Interviewer: The target is the Pseudomonas protein TniQ: MVEDLLPILRDRYPEFFSHAPLREIGCLPGWRGLLDELCGALTTYLKAHPEVPQVRARQVKEKFGGLRFYYSGGDATCRELIARAEERSLATCEVCGRAGMLGGEDWLRVRCLEHVNWLPPSDCA

The starting binder is a nanobody, numbered sequentially: QVQLQESGGGLVQPGGSLRLSCAASGSVDHISFMGWYRQPPGKQREWVATIFSDGGTEYADSVKGRFAISRDNAKNTVYLQMNDLKPEDTAVYYCNAIKGYQPSWGQGTQVTVSS

Folding the sequences together gives this model.
């Protein structure tokens, strides 16, 4: 069964995820580490810069193979940190978090060799 | 449109070194990242190394400590320094660039590691 990342991220980073209208994280669990690294970097930066408006996640999903992290608040540095995470998602297997390759003819996705043909369980559709 | 040209492949003995180059031309502004993949004989293409726009690098476990990826921004060129080469490194090596969620690939350069 596919793990929902929202409870995990909300527990660890309530400042980003508890006040948003978020109902799910719309990607496979392989990007958990990527999102954790991003949120850690944002936390460190925002603590050092209290004048910057708090970042709050509005929608987090996969689109065209890559991570899309939509948010409010932040500044140019926050935007750069988020853009870096989105860039790295294009090289990170969405299923398992190992190095992956962007591909697919009908649906762009990032998969490692082990997961190039992986399909979600039918009861998750 | 990004055009990629690989060079530097060849025949080398085990333990030897090669340096691959990948020159990008065309619409090279806003390339997100570049990397190297390889296709061993009879196998699917596999990832080797990536250099990101912020200069960060990542490597496949099988090449860590032996291969180094680098970039020369003035030349829009990415390099793969390959040291301590082994027969299992034999493959066609492909350069890759991602711009606007669109991959571009080079035509490949053959690396053969054989005694």
């Amino acid at each position: 069964m596919v793990e929902d990342l929202l409870p995990i991220l909300r527990d660890r980073y309530p400042e980003f995820f508890s006040h948003a209208p978020l109902r799910e994280i719309g990607c496979l669990p392989g990007w958990r580490g990527l999102l954790d690294e991003l949120c850690g970097a944002l936390t460190t930066y925002l603590k050092a810069h209290p004048e910057v408006p708090q970042v709050r996640a509005r929608q987090v999903k996969e689109k065209f193979g890559g991570l899309r992290f939509y948010y409010s608040g932040g500044d140019a540095t926050c935007r750069e940190l988020i853009a870096r995470a989105e860039e790295r998602s294009l090289a990170t297997c969405e299923v398992c978090g190992r190095a992956g390759m962007l591909g697919g003819e009908d649906w762009l996705r990032v998969r490692c060799l082990e997961h190039v043909n992986w399909l979600p369980p039918s009861d998750c559709a | 449109q990004v055009q990629l040209q690989e060079s530097g492949g060849g025949l080398v003995q085990p333990g030897g070194s090669l340096r691959l180059s990948c020159a990008a031309s065309g619409s090279v502004d806003h390339i997100s990242f570049m990397g190297w993949y390889r296709q061993p004989p009879g196998k699917q293409r596999e990832w080797v190394a990536t250099i990101f726009s912020d200069g960060g690098t990542e490597y496949a476990d099988s090449v860590k400590g032996r291969f180094a990826i680098s970039r020369d921004n003035a030349k829009n060129t990415v390099y793969l320094q390959m040291n301590d080469l082994k027969p299992e490194d034999t493959a066609v090596y492909y350069c890759n660039a991602i711009k606007g969620y669109q991959p571009s690939w080079g035509q490949g350069t053959q690396v053969t590691v054989s005694s």

Designer: Every structure and every effect on binding here is computed, not measured.

Interviewer: Is the Phe33Met/Ser53Met variant predicted to improve on the starting design, our first reference?

Designer: No, it is a large step backward, with no reliable binding pose. In the reference, Phe33 in CDR1 lies against target Glu87, Leu90 and Ala91, while Ser53 in CDR2 hydrogen-bonds to Glu87. Methionine offers neither ring nor hydroxyl, but either swap could be responsible.

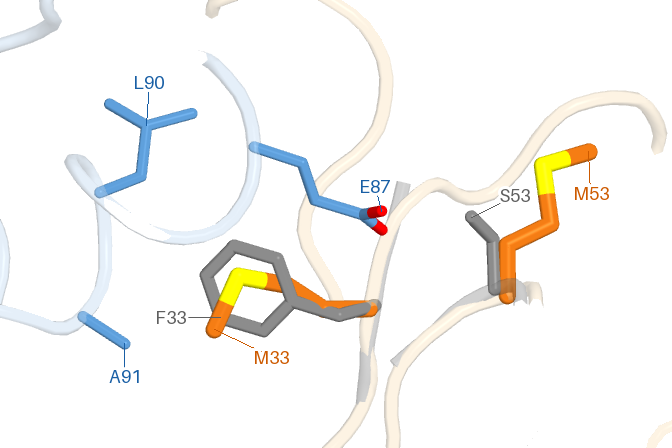
Phe33Met/Ser53Met is laid onto the reference pose, with old side chains gray, new ones orange, and target Glu87, Leu90 and Ala91 blue. Throughout, dashed lines are the polar contacts of just the one model drawn; the description keeps to bonds found in a majority of the models.

Interviewer: Does Ser32Arg/Phe33Leu bind more tightly?

Designer: Yes, it is predicted to, and it becomes the reference. Ser32 touches only target Glu87, whereas the longer arginine also reaches Leu90. Leu33 keeps just Leu90 of the ring's three partners, and binder Ile98 now meets Leu90 too. Better coverage of that hydrophobic residue may help, though neither swap can take the credit alone.

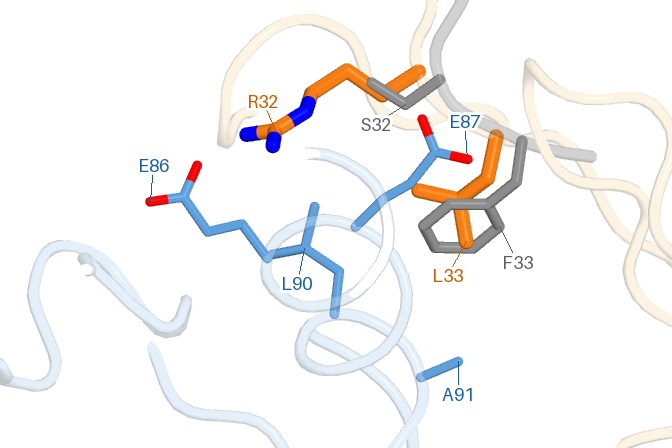
Ser32Arg/Phe33Leu is shown beside target Glu87, Leu90 and Ala91.

Interviewer: Does Arg32Leu/Phe52Ile/Pro103Ile hold on to the target more tightly?

Designer: Seemingly not; its predicted grip loosens greatly, and it finds no convincing pose. Three contacts are disturbed at once: Arg32 with target Glu87 and Leu90, Phe52 in CDR2 with Glu87, Arg88 and Ala91, and Pro103 in CDR3 with Leu102. This variant cannot separate their effects.

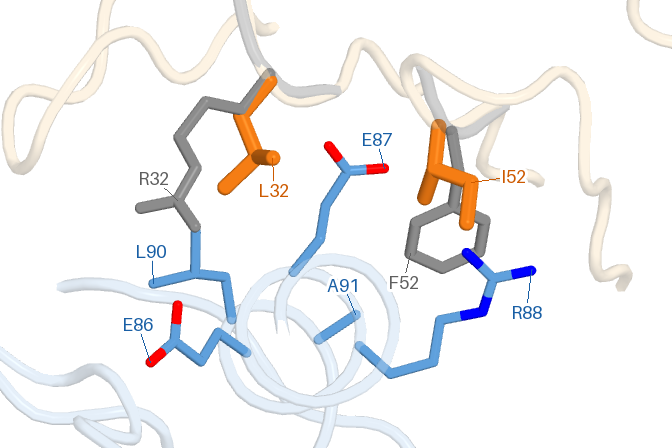
Arg32Leu and Phe52Ile are overlaid on the reference pose near target Glu87, Arg88, Leu90 and Ala91.

Interviewer: How does Asp29Ser/Ile31Leu/Ile98Leu alter recognition?

Designer: Predicted recognition improves, making this the reference. Positions 29 and 31 in CDR1 have no lasting target contact before or after. Leu98 in CDR3 sits against target Leu90 and Leu102, as isoleucine does. Nearby, binder Tyr101 trades packing on Arg68 for Leu102 and Leu108, while Pro103 eases away from Leu102. Leucine's different branching may suit this hydrophobic patch, but the CDR1 swaps could contribute indirectly.

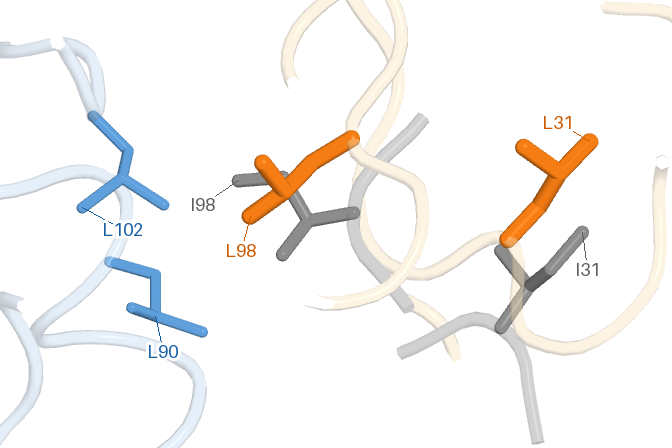
Ile98Leu and Ile31Leu are shown with target Leu90 and Leu102.

Interviewer: Should Phe52Ile alone go into affinity maturation?

Designer: No; it seems to undermine predicted binding severely, leaving no dependable pose. The phenyl ring spans Glu87, Arg88 and Ala91 on a target helix. Isoleucine is hydrophobic too, but shorter and branched, so I infer that the flat ring's fit matters. This swap could also account for the earlier collapse of the variant containing it.

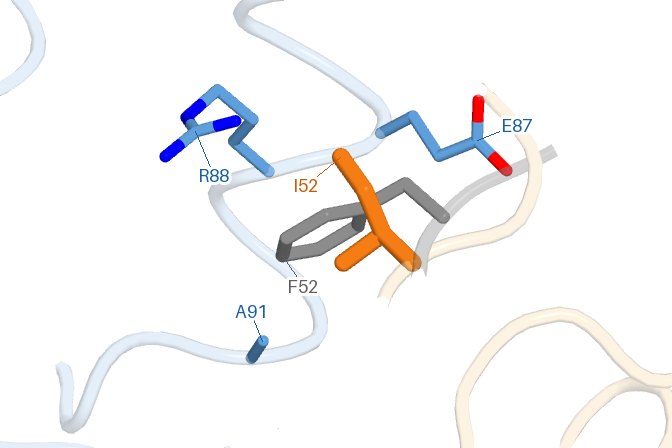
Phe52Ile is shown beside target Glu87, Arg88 and Ala91.

Interviewer: Is Pro103His predicted to be an improvement?

Designer: Yes, a large one, and it is the new reference. Proline only grazes target Leu102. Histidine rests against both Met101 and Leu102 on a target strand and hydrogen-bonds to the Leu102 backbone. Elsewhere, binder Asp54 adds packing against Arg84, and Tyr101 loses a hydrogen bond to Arg68. The larger ring plausibly fills space that proline leaves open.

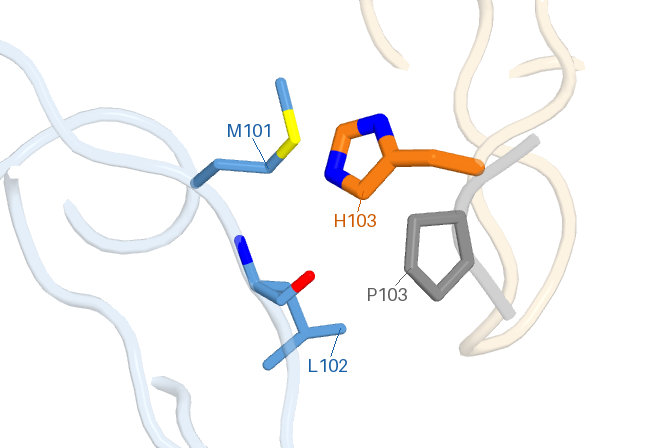
Pro103His is shown with target Met101 and Leu102.

Interviewer: Does Met34Val/Glu58Gln/Gln102Arg bind more tightly?

Designer: No, predicted binding is essentially unchanged, so the reference stays. Binder positions 34 and 102 make no stable target contact in either form. Position 58 in CDR2 only brushes target Arg88, as glutamate or glutamine, so its charge probably contributes little.

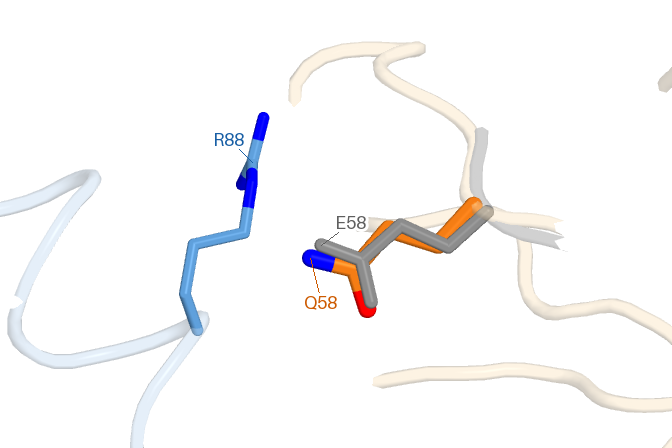
Glu58Gln is shown near target Arg88.

Interviewer: Does Leu98Thr hold on more tightly?

Designer: Seemingly not; the modelled grip loosens sharply. Leucine nestles against target Leu90 and Leu102, while the smaller, polar threonine hardly reaches either. Binder Tyr101 also leaves Leu102 for Arg68. New hydrogen bonds from Tyr101 to Arg68 and from the Leu33 backbone to Glu87 apparently cannot repay the lost hydrophobic packing.

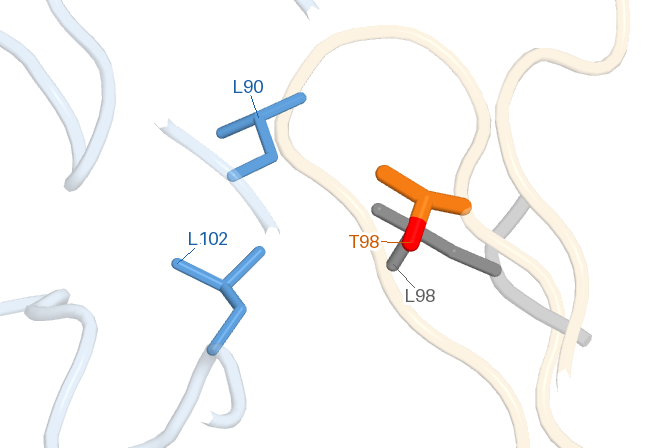
Leu98Thr is shown with target Leu90 and Leu102.

Interviewer: How does Gln102Arg by itself alter recognition?

Designer: Predicted recognition is unchanged, and we keep glutamine. Although this position lies in CDR3 between two contacting residues, neither side chain engages the target steadily. The added positive charge presumably has no partner.

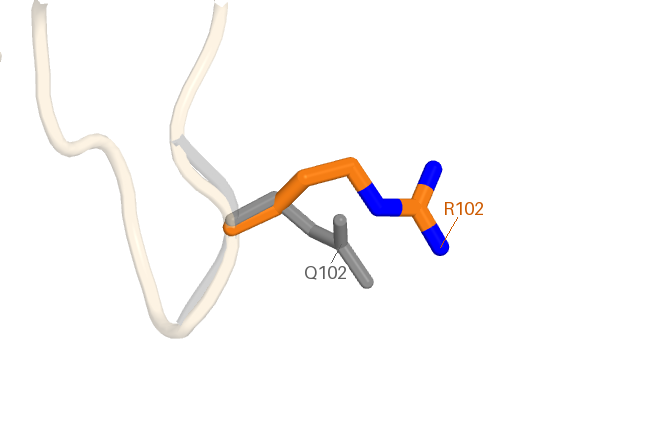
Gln102Arg is shown with no target residue close enough to draw.

Interviewer: Should Leu33Phe go into affinity maturation?

Designer: It is optional; predicted binding seems unaffected, and leucine stays. The restored ring adds target Glu87 and Ala91 to the Leu90 contact, so touching more residues need not bring a gain. Covering Leu90 may be enough here. It also hints that Ser32Arg drove the earlier paired gain, although the background has since changed.

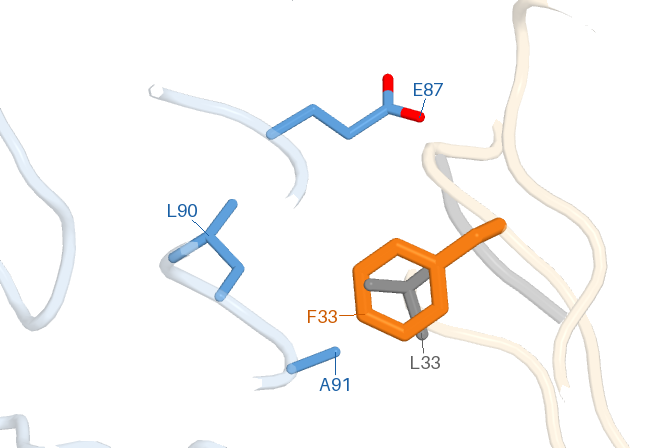
Leu33Phe is shown beside target Glu87, Leu90 and Ala91.

Interviewer: Is Arg32Gly/Ser53Tyr/His103Val predicted to improve on the reference?

Designer: No, it is a major step backward. Arg32 by now only skims target Glu87 and Leu90, and glycine keeps just a faint touch on Glu87. Tyr53 retains the backbone hydrogen bond to Glu87 but loses serine's other one. Val103 keeps Met101 but gives up both packing and hydrogen bonding with Leu102, and framework Tyr37 loses target Met101. Any of these losses could contribute.

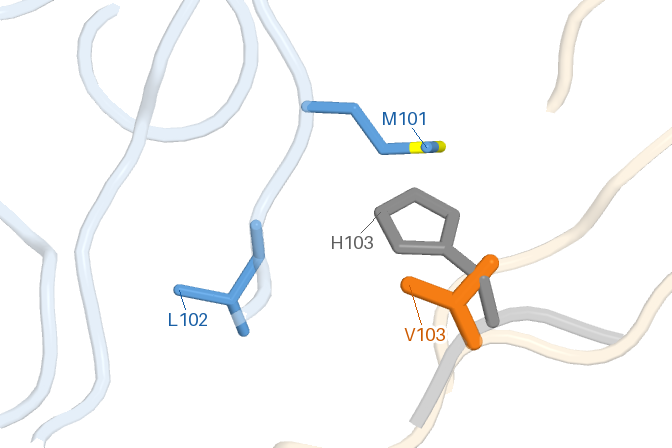
His103Val is shown with target Met101 and Leu102.

Interviewer: Does Phe52Trp bind more tightly?

Designer: No; predicted binding is much weaker. Tryptophan still covers target Glu87, Arg88 and Ala91, but binder Ser53 loses both hydrogen bonds to Glu87, and Leu33 comes off Leu90. Arg32 gains a salt bridge to Glu87 and packing on Leu90, apparently too little to compensate. The bulkier ring probably displaces its neighbours. Taken with isoleucine, this suggests a site needing both phenylalanine's shape and its size.

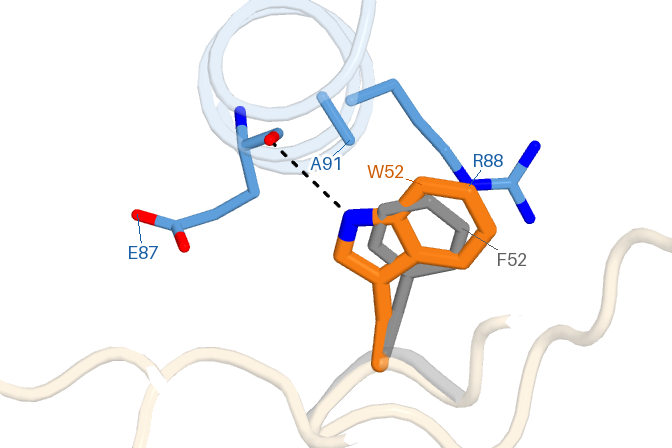
Phe52Trp is shown beside target Glu87, Arg88 and Ala91.

Interviewer: Does Leu98Met hold on more tightly?

Designer: Seemingly not; its predicted grip loosens, though less than with threonine. Methionine preserves the contacts with target Leu90 and Leu102, while binder His103 loses its hydrogen bond to the Leu102 backbone. A flexible, unbranched chain may fit less snugly than leucine, though the contacts alone do not settle the cause.

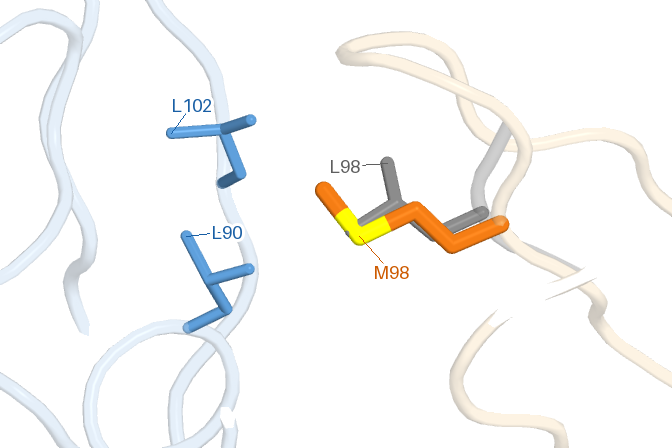
Leu98Met is shown with target Leu90 and Leu102.

Interviewer: How does Gly56Glu/His103Val alter recognition?

Designer: Predicted recognition worsens greatly. Gly56 in CDR2 is at the fringe of target Arg88, and glutamate only brushes Arg84 and Arg88, forming no salt bridge. Val103 touches Met101 and Leu102 but lacks histidine's ring and hydrogen bond. Both variants carrying this valine fare poorly, which makes it a suspect, but replacing glycine could also strain the loop.

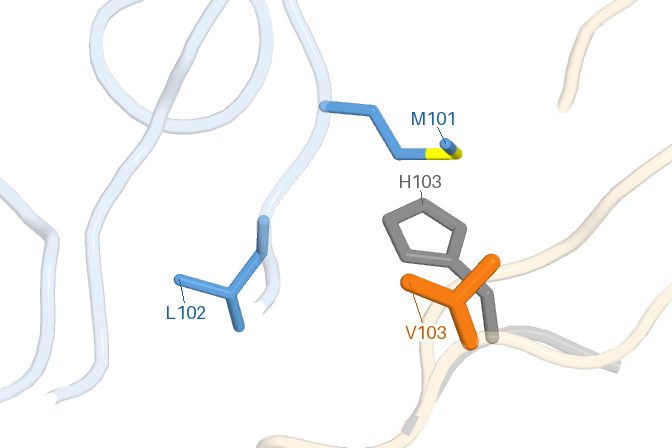
His103Val from this pair of swaps is shown against target Met101 and Leu102.

Interviewer: Should Leu33Phe/His103Pro go into affinity maturation?

Designer: No; it seems to undermine predicted binding. Phe33 adds target Ala91 to its Leu90 contact, but proline scarcely reaches Met101 or Leu102 and loses the backbone hydrogen bond. Since Leu33Phe alone is neutral and Pro103His alone is a gain, the return to proline is the likely cause.

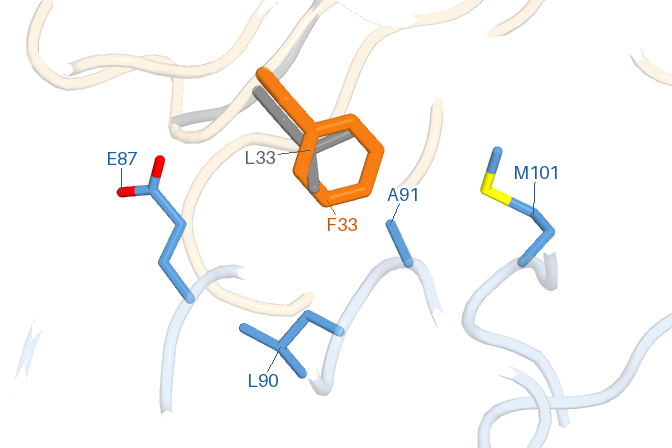
Leu33Phe is shown with target Glu87, Leu90, Ala91 and Met101.

Interviewer: Is His103Tyr predicted to be an improvement?

Designer: No, it is roughly equal, and histidine stays. Tyrosine lies against target Met101 and Leu102 without the hydrogen bond to the Leu102 backbone. That suggests the bond is dispensable when an aromatic ring covers both residues, which also fits the poorer showing of variants with proline or valine.

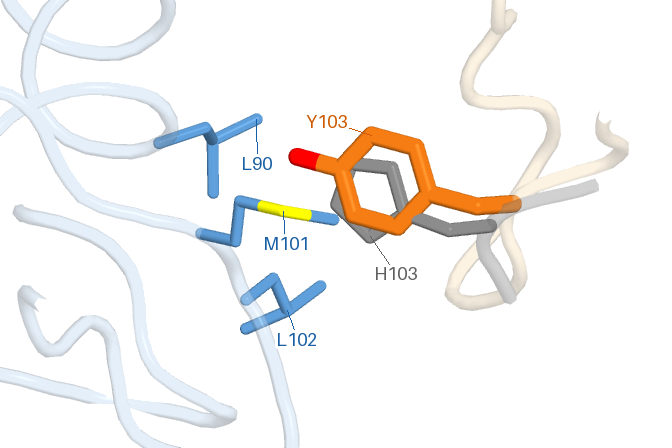
His103Tyr is shown with target Leu90, Met101 and Leu102.

Interviewer: Which design comes out best overall?

Designer: The one carrying Asp29Ser/Ile31Leu/Ser32Arg/Phe33Leu/Ile98Leu/Pro103His. It has a confidently modelled interface and is predicted to bind far better than the start.

Its sequence is: QVQLQESGGGLVQPGGSLRLSCAASGSVSHLRLMGWYRQPPGKQREWVATIFSDGGTEYADSVKGRFAISRDNAKNTVYLQMNDLKPEDTAVYYCNALKGYQHSWGQGTQVTVSS

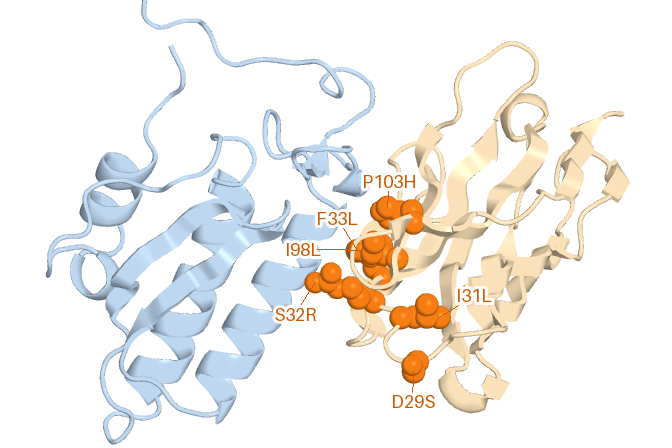
The final complex is shown with the target pale blue, the binder pale orange, and side chains that differ from the start as orange spheres.

Interviewer: What does this target want from a binder?

Designer: The predictions favor a close fit on two neighbouring surfaces. On the target helix, they favor phenylalanine at binder position 52 against Glu87, Arg88 and Ala91, with Ser53 hydrogen-bonding to Glu87. Asp54 forms salt bridges to Arg84 and Arg88, despite sitting near the like-charged Glu87. Either leucine or phenylalanine at 33 covers Leu90, and arginine at 32 may help.

On the hydrophobic patch, they favor leucine at 98, bridging target Leu90 and Leu102, and histidine or tyrosine at 103, over Met101 and Leu102. Binder Tyr101 meets Phe64, Leu102 and Leu108, while framework Tyr37 and Trp105 flank target Met101 and Trp47 rests on Ala99. Those four binder residues, like Asp54, are never swapped, so their roles rest on contacts alone.

The predictions argue against a smaller or bulkier side chain at 52, threonine or methionine at 98, proline and probably valine at 103, and, less certainly, large replacements for Ser53. The swaps tried at binder positions 34, 58 and 102 make little predicted difference.